User: A glutamate on a strand, flanked by leucines, stands out at this site on a Campylobacter HAD-IB family hydrolase. I have a nanobody (VHH) design against it.

Target sequence: MNLVLFDFDGTITRDDSLLEFIAYVVGFKKFFRGIFLLSPILLAYKLKIISNNYTRRKLMKYFFAGMSVKNFNKICKKYSTTHIEDILKNSAMKKINNYKQNGDLVVIVTASLEDWLYPWCKANNLELLGTKIEKKDGVITGEIDGKNCYGIEKVRRIKETYDISKFDKIIAYGDSRGDKEMLKFADESYFRKFKD

Starting nanobody: QVQLVESGGGLVQAGGSLRLSCAASGRTLDDDSMGWFRQAPGKEREFVAAINASGGSTYYADSVKGRFTISRDNAKNTVYLQMNSLKPEDTAVYYCAAVKSHLLVLFASRYDYWGQGTQVTVSS

Folding the sequences together gives this model.
């Protein structure tokens, strides 16, 4: 049995799933207004003044803080079951299905929130290591529960979760700086493999 | 109160079969990853098999692969271990374990709930 690791955004999808999900939850008008108001933070991130973790935390806090957990989960399930299929790369899904047919363990390792991605992962027999959003007293706080699943944190989460010695080979797919450590960790790695 | 209760153990001749059951009460297993572990006298507890919450992924220790099958029936709130081609070295107390997780869990330390165990004895 191999352990096969896929980044989600930009690797098996054509679009950034966090931004698509935010737009789905709040609608077009509020989404672009929020992106405009957050543009200094997004620019600071592009200039490498602030971290990926800080930037995603600010996005989630601005858009999601104060939402009820019950309503958030409802929207997450609907998005996961109706919209994720539209953004997938067919070549990536074909490869994933081949690994599953061979009896390999396929894991999605992503900075995206587990809440909206998990229903799709469950339906496709995929395991998921993603960023967790904090919930208190039935409300989304907008804070990350733990760390953003990005960079070295991806490797830490993989090693914490799986006994690496029990797998014949570790294979990884990624597309960005956030995947560098995961790709280096693997026995076989593929960068921006899927072009469709 | 959450309880896991193993059953189906006993004495069996080498080459025989047993089916272990793990029934849960006080908690539904729908969102739980499940594992089977065993401990022979004077030995450390060892991993046997695991199944994730959906049942889509399983993993087996090399010593039991091809002979044992883990399965789950969420409607009955029960996890099973089908043990075929039993050997004297399979003699142990078998423990069922559970944790709220969608992931396949292979580390014993990650399990929150444990059964009291059922004795399996394989005679030569």
């Amino acid at each position: 049995m191999n352990l096969v690791l896929f980044d989600f955004d930009g690797t098996i999808t054509r679009d950034d799933s966090l931004l698509e999900f935010i737009a789905y939850v709040v609608g077009f008008k509020k989404f672009f207004r929020g992106i405009f108001l957050l543009s200094p933070i997004l620019l600071a991130y592009k200039l490498k003044i602030i971290s990926n973790n800080y930037t995603r935390r600010k996005l989630m806090k601005y858009f999601f803080a104060g939402m009820s957990v019950k309503n958030f989960n409802k929207i997450c399930k609907k998005y996961s079951t109706t919209h994720i299929e539209d953004i997938l790369k067919n070549s990536a899904m074909k490869k994933i299905n081949n690994y599953k047919q061979n009896g390999d363990l396929v894991v999605i390792v992503t900075a995206s929130l587990e809440d909206w991605l998990y229903p799709w992962c469950k339906a496709n027999n995929l395991e998921l290591l993603g960023t967790k959003i904090e919930k208190k007293d039935g409300v989304i706080t907008g804070e990350i529960d733990g760390k953003n699943c990005y960079g070295i944190e991806k490797v830490r989460r993989i090693k914490e979760t799986y006994d690496i010695s029990k797998f014949d080979k570790i294979i990884a797919y990624g597309d960005s700086r956030g995947d560098k450590e995961m790709l280096k960790f693997a026995d076989e790695s593929y960068f921006r493999k899927f072009k469709d | 109160q959450v309880q896991l209760v193993e059953s189906g153990g006993g004495l069996v001749q080498a080459g025989g079969s047993l089916r272990l059951s793990c029934a849960a009460s006080g908690r539904t297993l729908d969102d739980d990853s499940m594992g089977w572990f065993r401990q022979a006298p004077g030995k450390e507890r060892e991993f046997v098999a695991a199944i994730n919450a959906s049942g889509g992924s399983t993993y087996y220790a090399d010593s039991v692969k091809g002979r044992f099958t883990i399965s789950r029936d969420n409607a009955k709130n029960t996890v099973y271990l089908q043990m075929n081609s039993l050997k004297p070295e399979d003699t142990a107390v078998y423990y069922c374990a559970a944790v709220k997780s969608h992931l396949l869990v292979l580390f014993a330390s990650r399990y929150d709930y444990w059964g009291q165990g059922t004795q399996v004895t394989v005679s030569s």

How do the two meet?

Advisor: That glutamate is target Glu127, numbering each chain sequentially rather than by an antibody scheme. It hydrogen-bonds to binder Asn52 in CDR2 and to the backbone of binder Leu104 in CDR3. CDR3 also lies along target Glu160 to Asp163, while CDR2 reaches target Met1 and Lys166. All structures and binding effects here, however plausible, are computed rather than measured.

User: Does Y59W compromise recognition of the target?

Advisor: Yes, predicted recognition is severely compromised. Binder Tyr59 in CDR2 rests against target Met1 and Lys166 and hydrogen-bonds to the latter's backbone. With tryptophan, the nanobody cannot be placed reliably, perhaps because the larger ring does not fit.

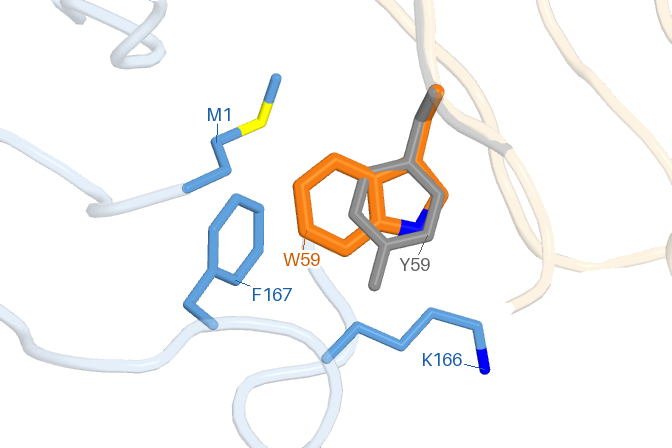
Y59W is overlaid on the earlier pose near target Met1, Lys166 and Phe167, with the old side chain gray, the new one orange and target residues blue. Only one of the repeated predictions is pictured each time, with dashes for its possible hydrogen bonds; a bond that most other predictions lack is treated as absent in the text.

User: How's binding affected by S57G?

Advisor: Very negatively, in the prediction. Binder Ser57 in CDR2 only grazes target Leu105 and Glu127, yet glycine leaves no dependable binding arrangement. Such light contacts hardly explain this, though glycine may loosen the loop.

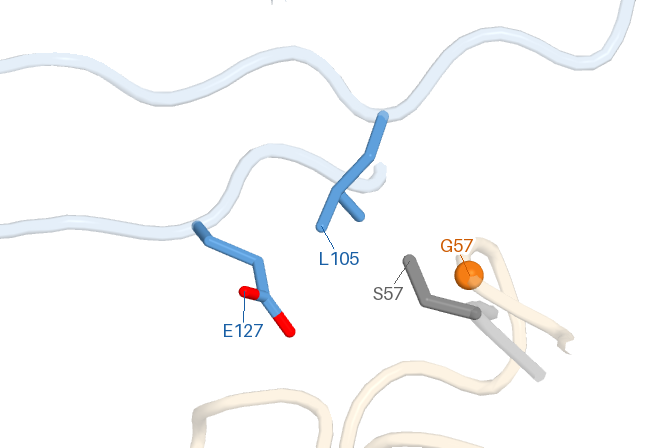
S57G is shown beside target Leu105 and Glu127.

User: If we swap in L104N, does the binder hold onto the target any differently?

Advisor: Yes, it is predicted to lose much of its hold. Binder Leu104 bonds to target Glu127 through its backbone, which asparagine could also do, yet the variant's placement becomes uncertain. The hydrophobic side chain may help seat this part of CDR3.

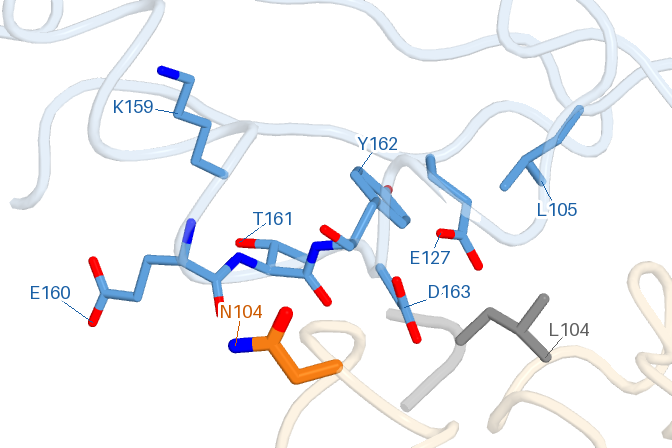
L104N is overlaid on the earlier pose near target Leu105, Glu127 and Tyr162.

User: Is binding gained or reduced with T58W?

Advisor: Gained, as modelled. Binder Thr58 in CDR2 only brushes target Met1, and tryptophan does the same, so the contacts leave the gain unexplained. T58W joins the parent sequence, the best design so far, on which each trial builds.

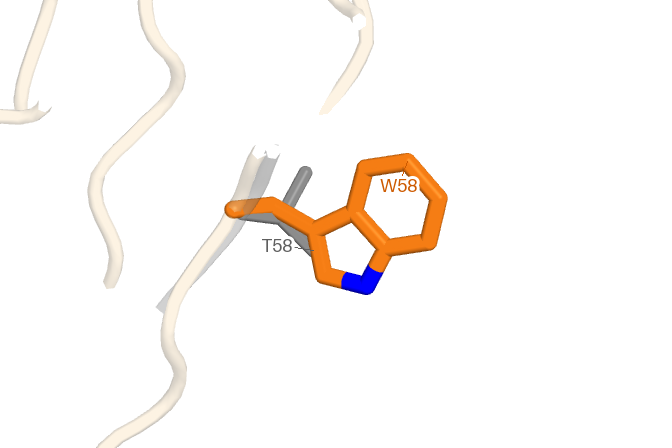
T58W is shown with no target residue near enough to draw.

User: Does Y59F compromise recognition?

Advisor: No, predicted recognition improves, and the replacement is kept. Without the hydroxyl, binder Phe59 gives up the hydrogen bond to target Lys166, but stays against target Met1 and Lys166 and adds Phe167. Elsewhere, binder Ser57 settles against target Glu127, while binder Leu106 loses contact with target Lys166. This patch seems to suit a compact, nonpolar ring better than tyrosine or tryptophan.

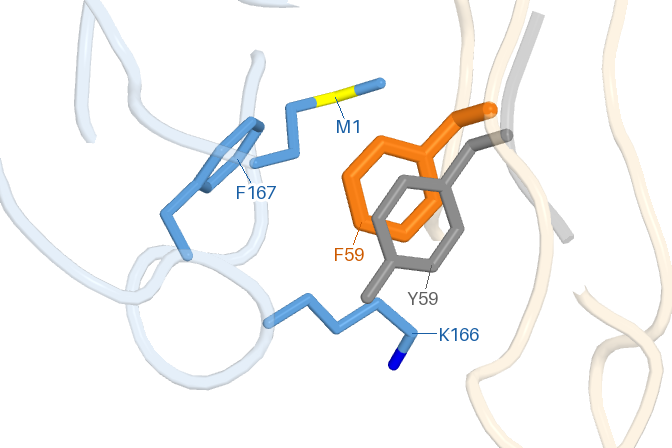
Y59F is shown with target Met1, Lys166 and Phe167.

User: How's binding affected by L103R?

Advisor: Negatively, by prediction. Binder Leu103 in CDR3 sits against target Leu129 and Thr161. Arginine keeps both contacts and forms a salt bridge with target Glu114, and binder Leu104 gains contact with target Glu127. However, the new positive charge lies near target Lys132, and repulsion may outweigh those gains.

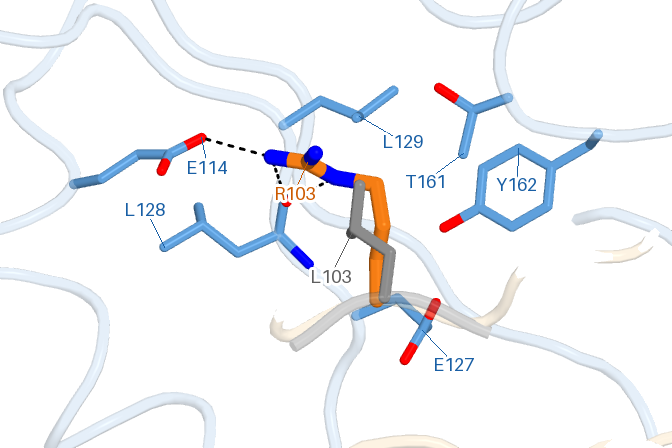
L103R is shown with target Glu114, Leu129 and Thr161.

User: With L106M swapped in, does the binder hold on any differently?

Advisor: Yes, it is expected to hold on better, so L106M enters the parent sequence. Binder Leu106 in CDR3 touches target Asp163 and Phe167, and methionine adds target Tyr162 and Lys166, although binder Phe47 loses contact with that lysine. The longer, flexible side chain probably follows this surface more closely.

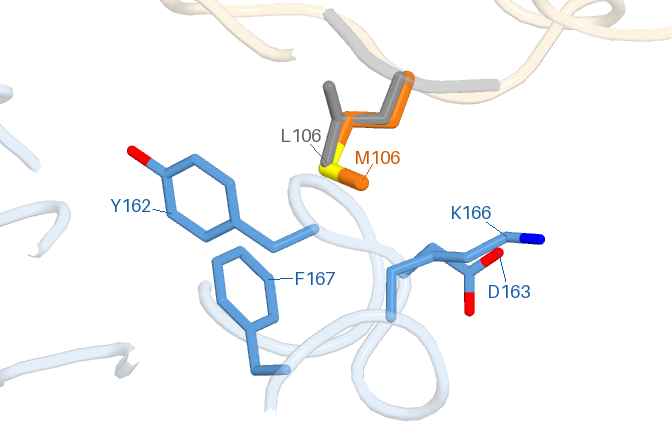
L106M is shown with target Tyr162, Asp163, Lys166 and Phe167.

User: Is binding gained or reduced with L103K?

Advisor: Predicted binding is reduced. Like leucine, binder Lys103 lies against target Leu129 and Thr161, but it brings a positive charge close to target Lys132. Arginine does so too, which strengthens the case for repulsion.

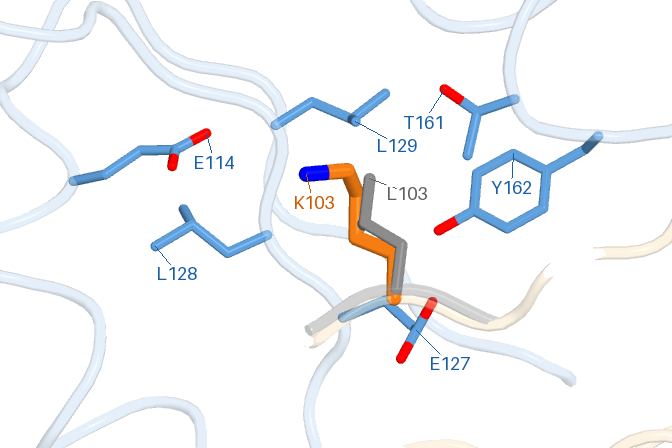
L103K is shown with target Glu114, Leu129 and Thr161.

User: Does S57L+F107K compromise recognition of the target?

Advisor: Yes, modelled recognition is compromised. Binder Leu57 keeps serine's contact with target Glu127 and adds target Leu105 and Asn125, but binder Asn52 loses its hydrogen bond to that glutamate. In CDR3, binder Phe107 covers target Glu160, Thr161, Tyr162 and Asp163, whereas lysine offers only a hydrogen bond to the backbone of target Lys159. Losing that coverage is a plausible cost, though this trial cannot separate the two replacements.

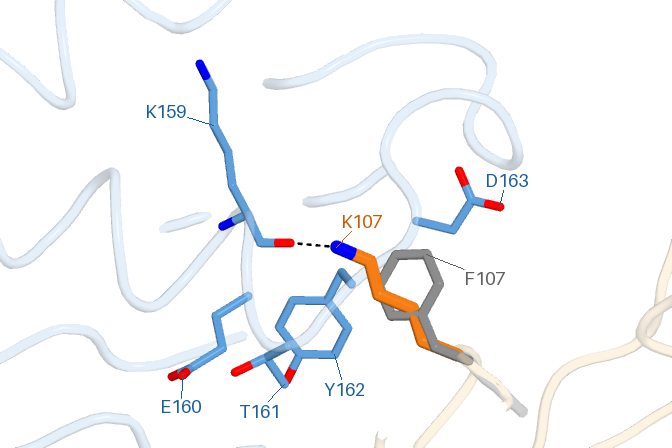
F107K is shown along target Lys159 to Asp163.

User: How's binding affected by F107G?

Advisor: Very negatively, as computed. Glycine has no side chain to stand in for the ring of binder Phe107, and makes no lasting target contact. Binder Met106 also leaves target Asp163. A hydrogen bond gained between binder His102 and the backbone of target Leu128 apparently cannot make up for the missing bulk.

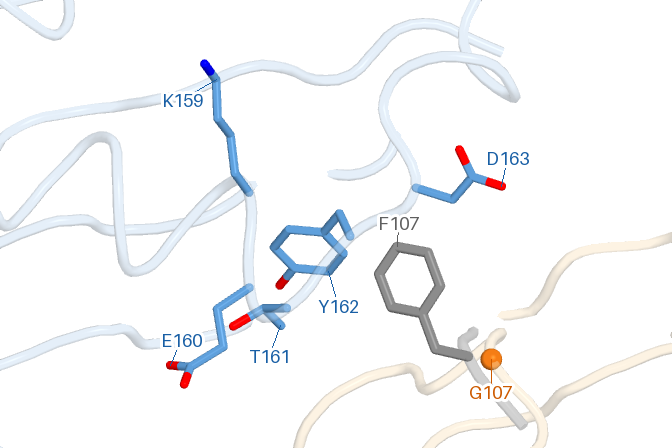
F107G is shown along target Lys159 to Asp163.

User: If we swap in S54N+F107R, does the binder's hold change?

Advisor: Yes, its predicted hold is far weaker. In CDR2, binder Ser54 rests on target Lys122, while asparagine hydrogen-bonds to that residue's backbone and to target Asn125. Binder Arg107 bonds to the backbones of target Glu160 and Tyr162, but retains the ring's packing only at target Asp163. Binder Ser57 also parts from target Glu127, and binder Met106 from target Asp163 and Lys166. The new hydrogen bonds seem a poor trade for close packing, though neither replacement can be blamed alone.

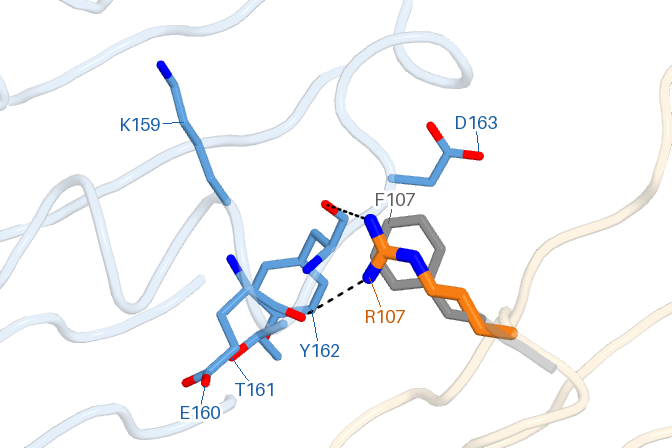
F107R is shown with target Glu160, Tyr162 and Asp163.

User: Is binding gained or reduced with S57A?

Advisor: Neither; predicted binding is about unchanged, and the parent sequence keeps serine. Binder Ala57 meets target Glu127 just as serine does. The hydroxyl therefore looks dispensable, while the glycine trial suggests that having at least a small side chain matters.

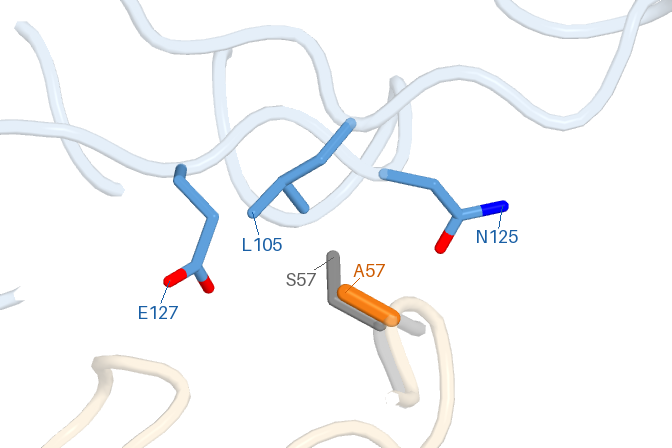
S57A is shown with target Leu105, Asn125 and Glu127.

User: Does L104Y compromise recognition?

Advisor: Yes, predicted recognition suffers badly. Binder Leu104 now nestles against target Leu105 while its backbone bonds to target Glu127. The tyrosine variant has no trustworthy placement, possibly because the ring is too large for that seat.

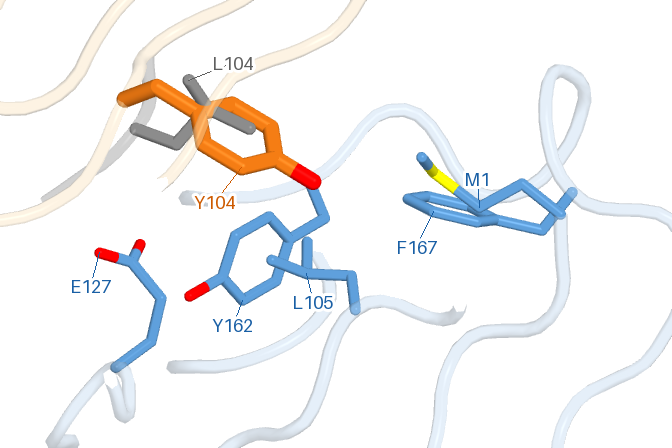
L104Y is overlaid on the earlier pose near target Leu105, Glu127 and Tyr162.

User: How's binding affected by F107A?

Advisor: Modelled binding falls sharply. Where binder Phe107 spans target Glu160 to Asp163, alanine makes no persistent contact, and binder Met106 loses target Tyr162, Asp163 and Lys166. Binder Arg110 does gain a hydrogen bond to the backbone of target Thr161. As with glycine, a small residue here appears to cost both its own contacts and some of its neighbour's.

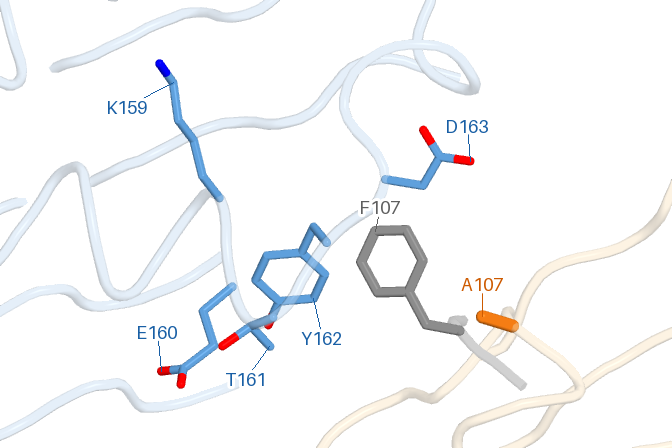
F107A is shown along target Lys159 to Asp163.

User: If we swap in L103Q+F107I, does the binder hold onto the target any differently?

Advisor: Yes, it is predicted to hold on better, and both replacements join the parent sequence. Binder Gln103 keeps leucine's contacts with target Leu129 and Thr161 without adding charge, and binder Ile107 covers target Glu160 to Asp163 as phenylalanine does.

Nearby, binder Leu104 reaches target Tyr162, binder Met106 forms a backbone-to-backbone hydrogen bond with target Thr161, and binder Arg110 leans on target Glu160. CDR3 seems to sit more snugly, but the credit belongs to the pair.

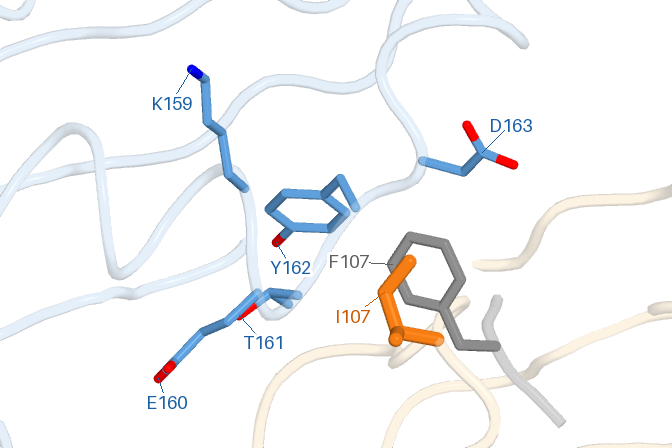
F107I is shown along target Lys159 to Asp163.

User: On this parent sequence, is binding gained or reduced with L104Y?

Advisor: Greatly reduced, in the prediction. Binder Tyr104 retains leucine's contacts with target Leu105 and Tyr162, but loses both the packing and the backbone hydrogen bond with target Glu127. Binder Gln103 now touches that glutamate, binder Val105 meets target Thr161, and binder Arg110 comes near the like charge of target Lys132. The larger ring may push the loop out of position.

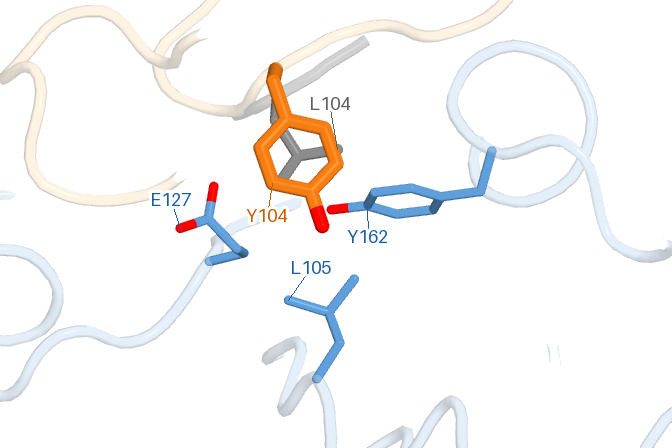
L104Y is shown with target Leu105, Glu127 and Tyr162.

User: Which design comes out best overall?

Advisor: The one carrying T58W+Y59F+L103Q+L106M+F107I. It is predicted to bind far better than the starting nanobody, and its interface is modelled with confidence.

Final sequence: QVQLVESGGGLVQAGGSLRLSCAASGRTLDDDSMGWFRQAPGKEREFVAAINASGGSWFYADSVKGRFTISRDNAKNTVYLQMNSLKPEDTAVYYCAAVKSHQLVMIASRYDYWGQGTQVTVSS

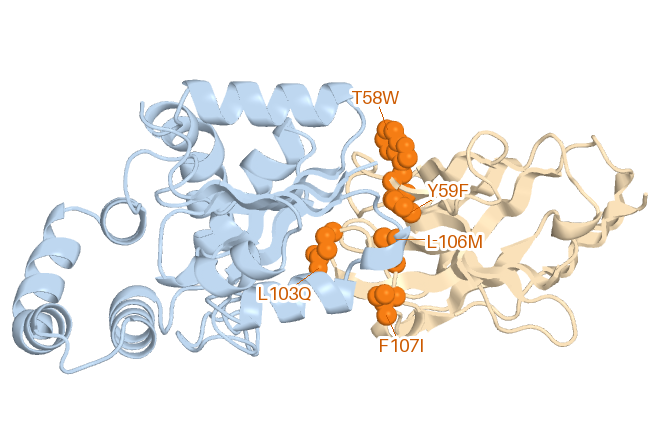
The whole final complex is shown with the target pale blue, the binder pale orange and the side chains that differ from the start as orange spheres.

User: What does this target want from a binder?

Advisor: The predictions favor close hydrophobic packing by CDR3: leucine at binder position 104 against target Leu105, Glu127 and Tyr162, methionine at 106 reaching from target Tyr162 to Phe167, and a substantial nonpolar residue, isoleucine or phenylalanine, at 107. Binder position 103 does best uncharged, as leucine or as glutamine alongside Ile107.

In CDR2, they favor phenylalanine at 59, serine or alanine at 57 and, for unclear reasons, tryptophan at 58. The best model also has hydrogen bonds from binder Asn52 and the Leu104 backbone to target Glu127, and a salt bridge from binder Arg110 to target Glu160, although no trial varies positions 52 or 110.

In the binder, the predictions argue against glycine at 57, tryptophan at 59, positive charge at 103, asparagine or tyrosine at 104, and tiny residues at 107. Lysine and arginine at 107 also look unfavorable, though each appears only with a second replacement.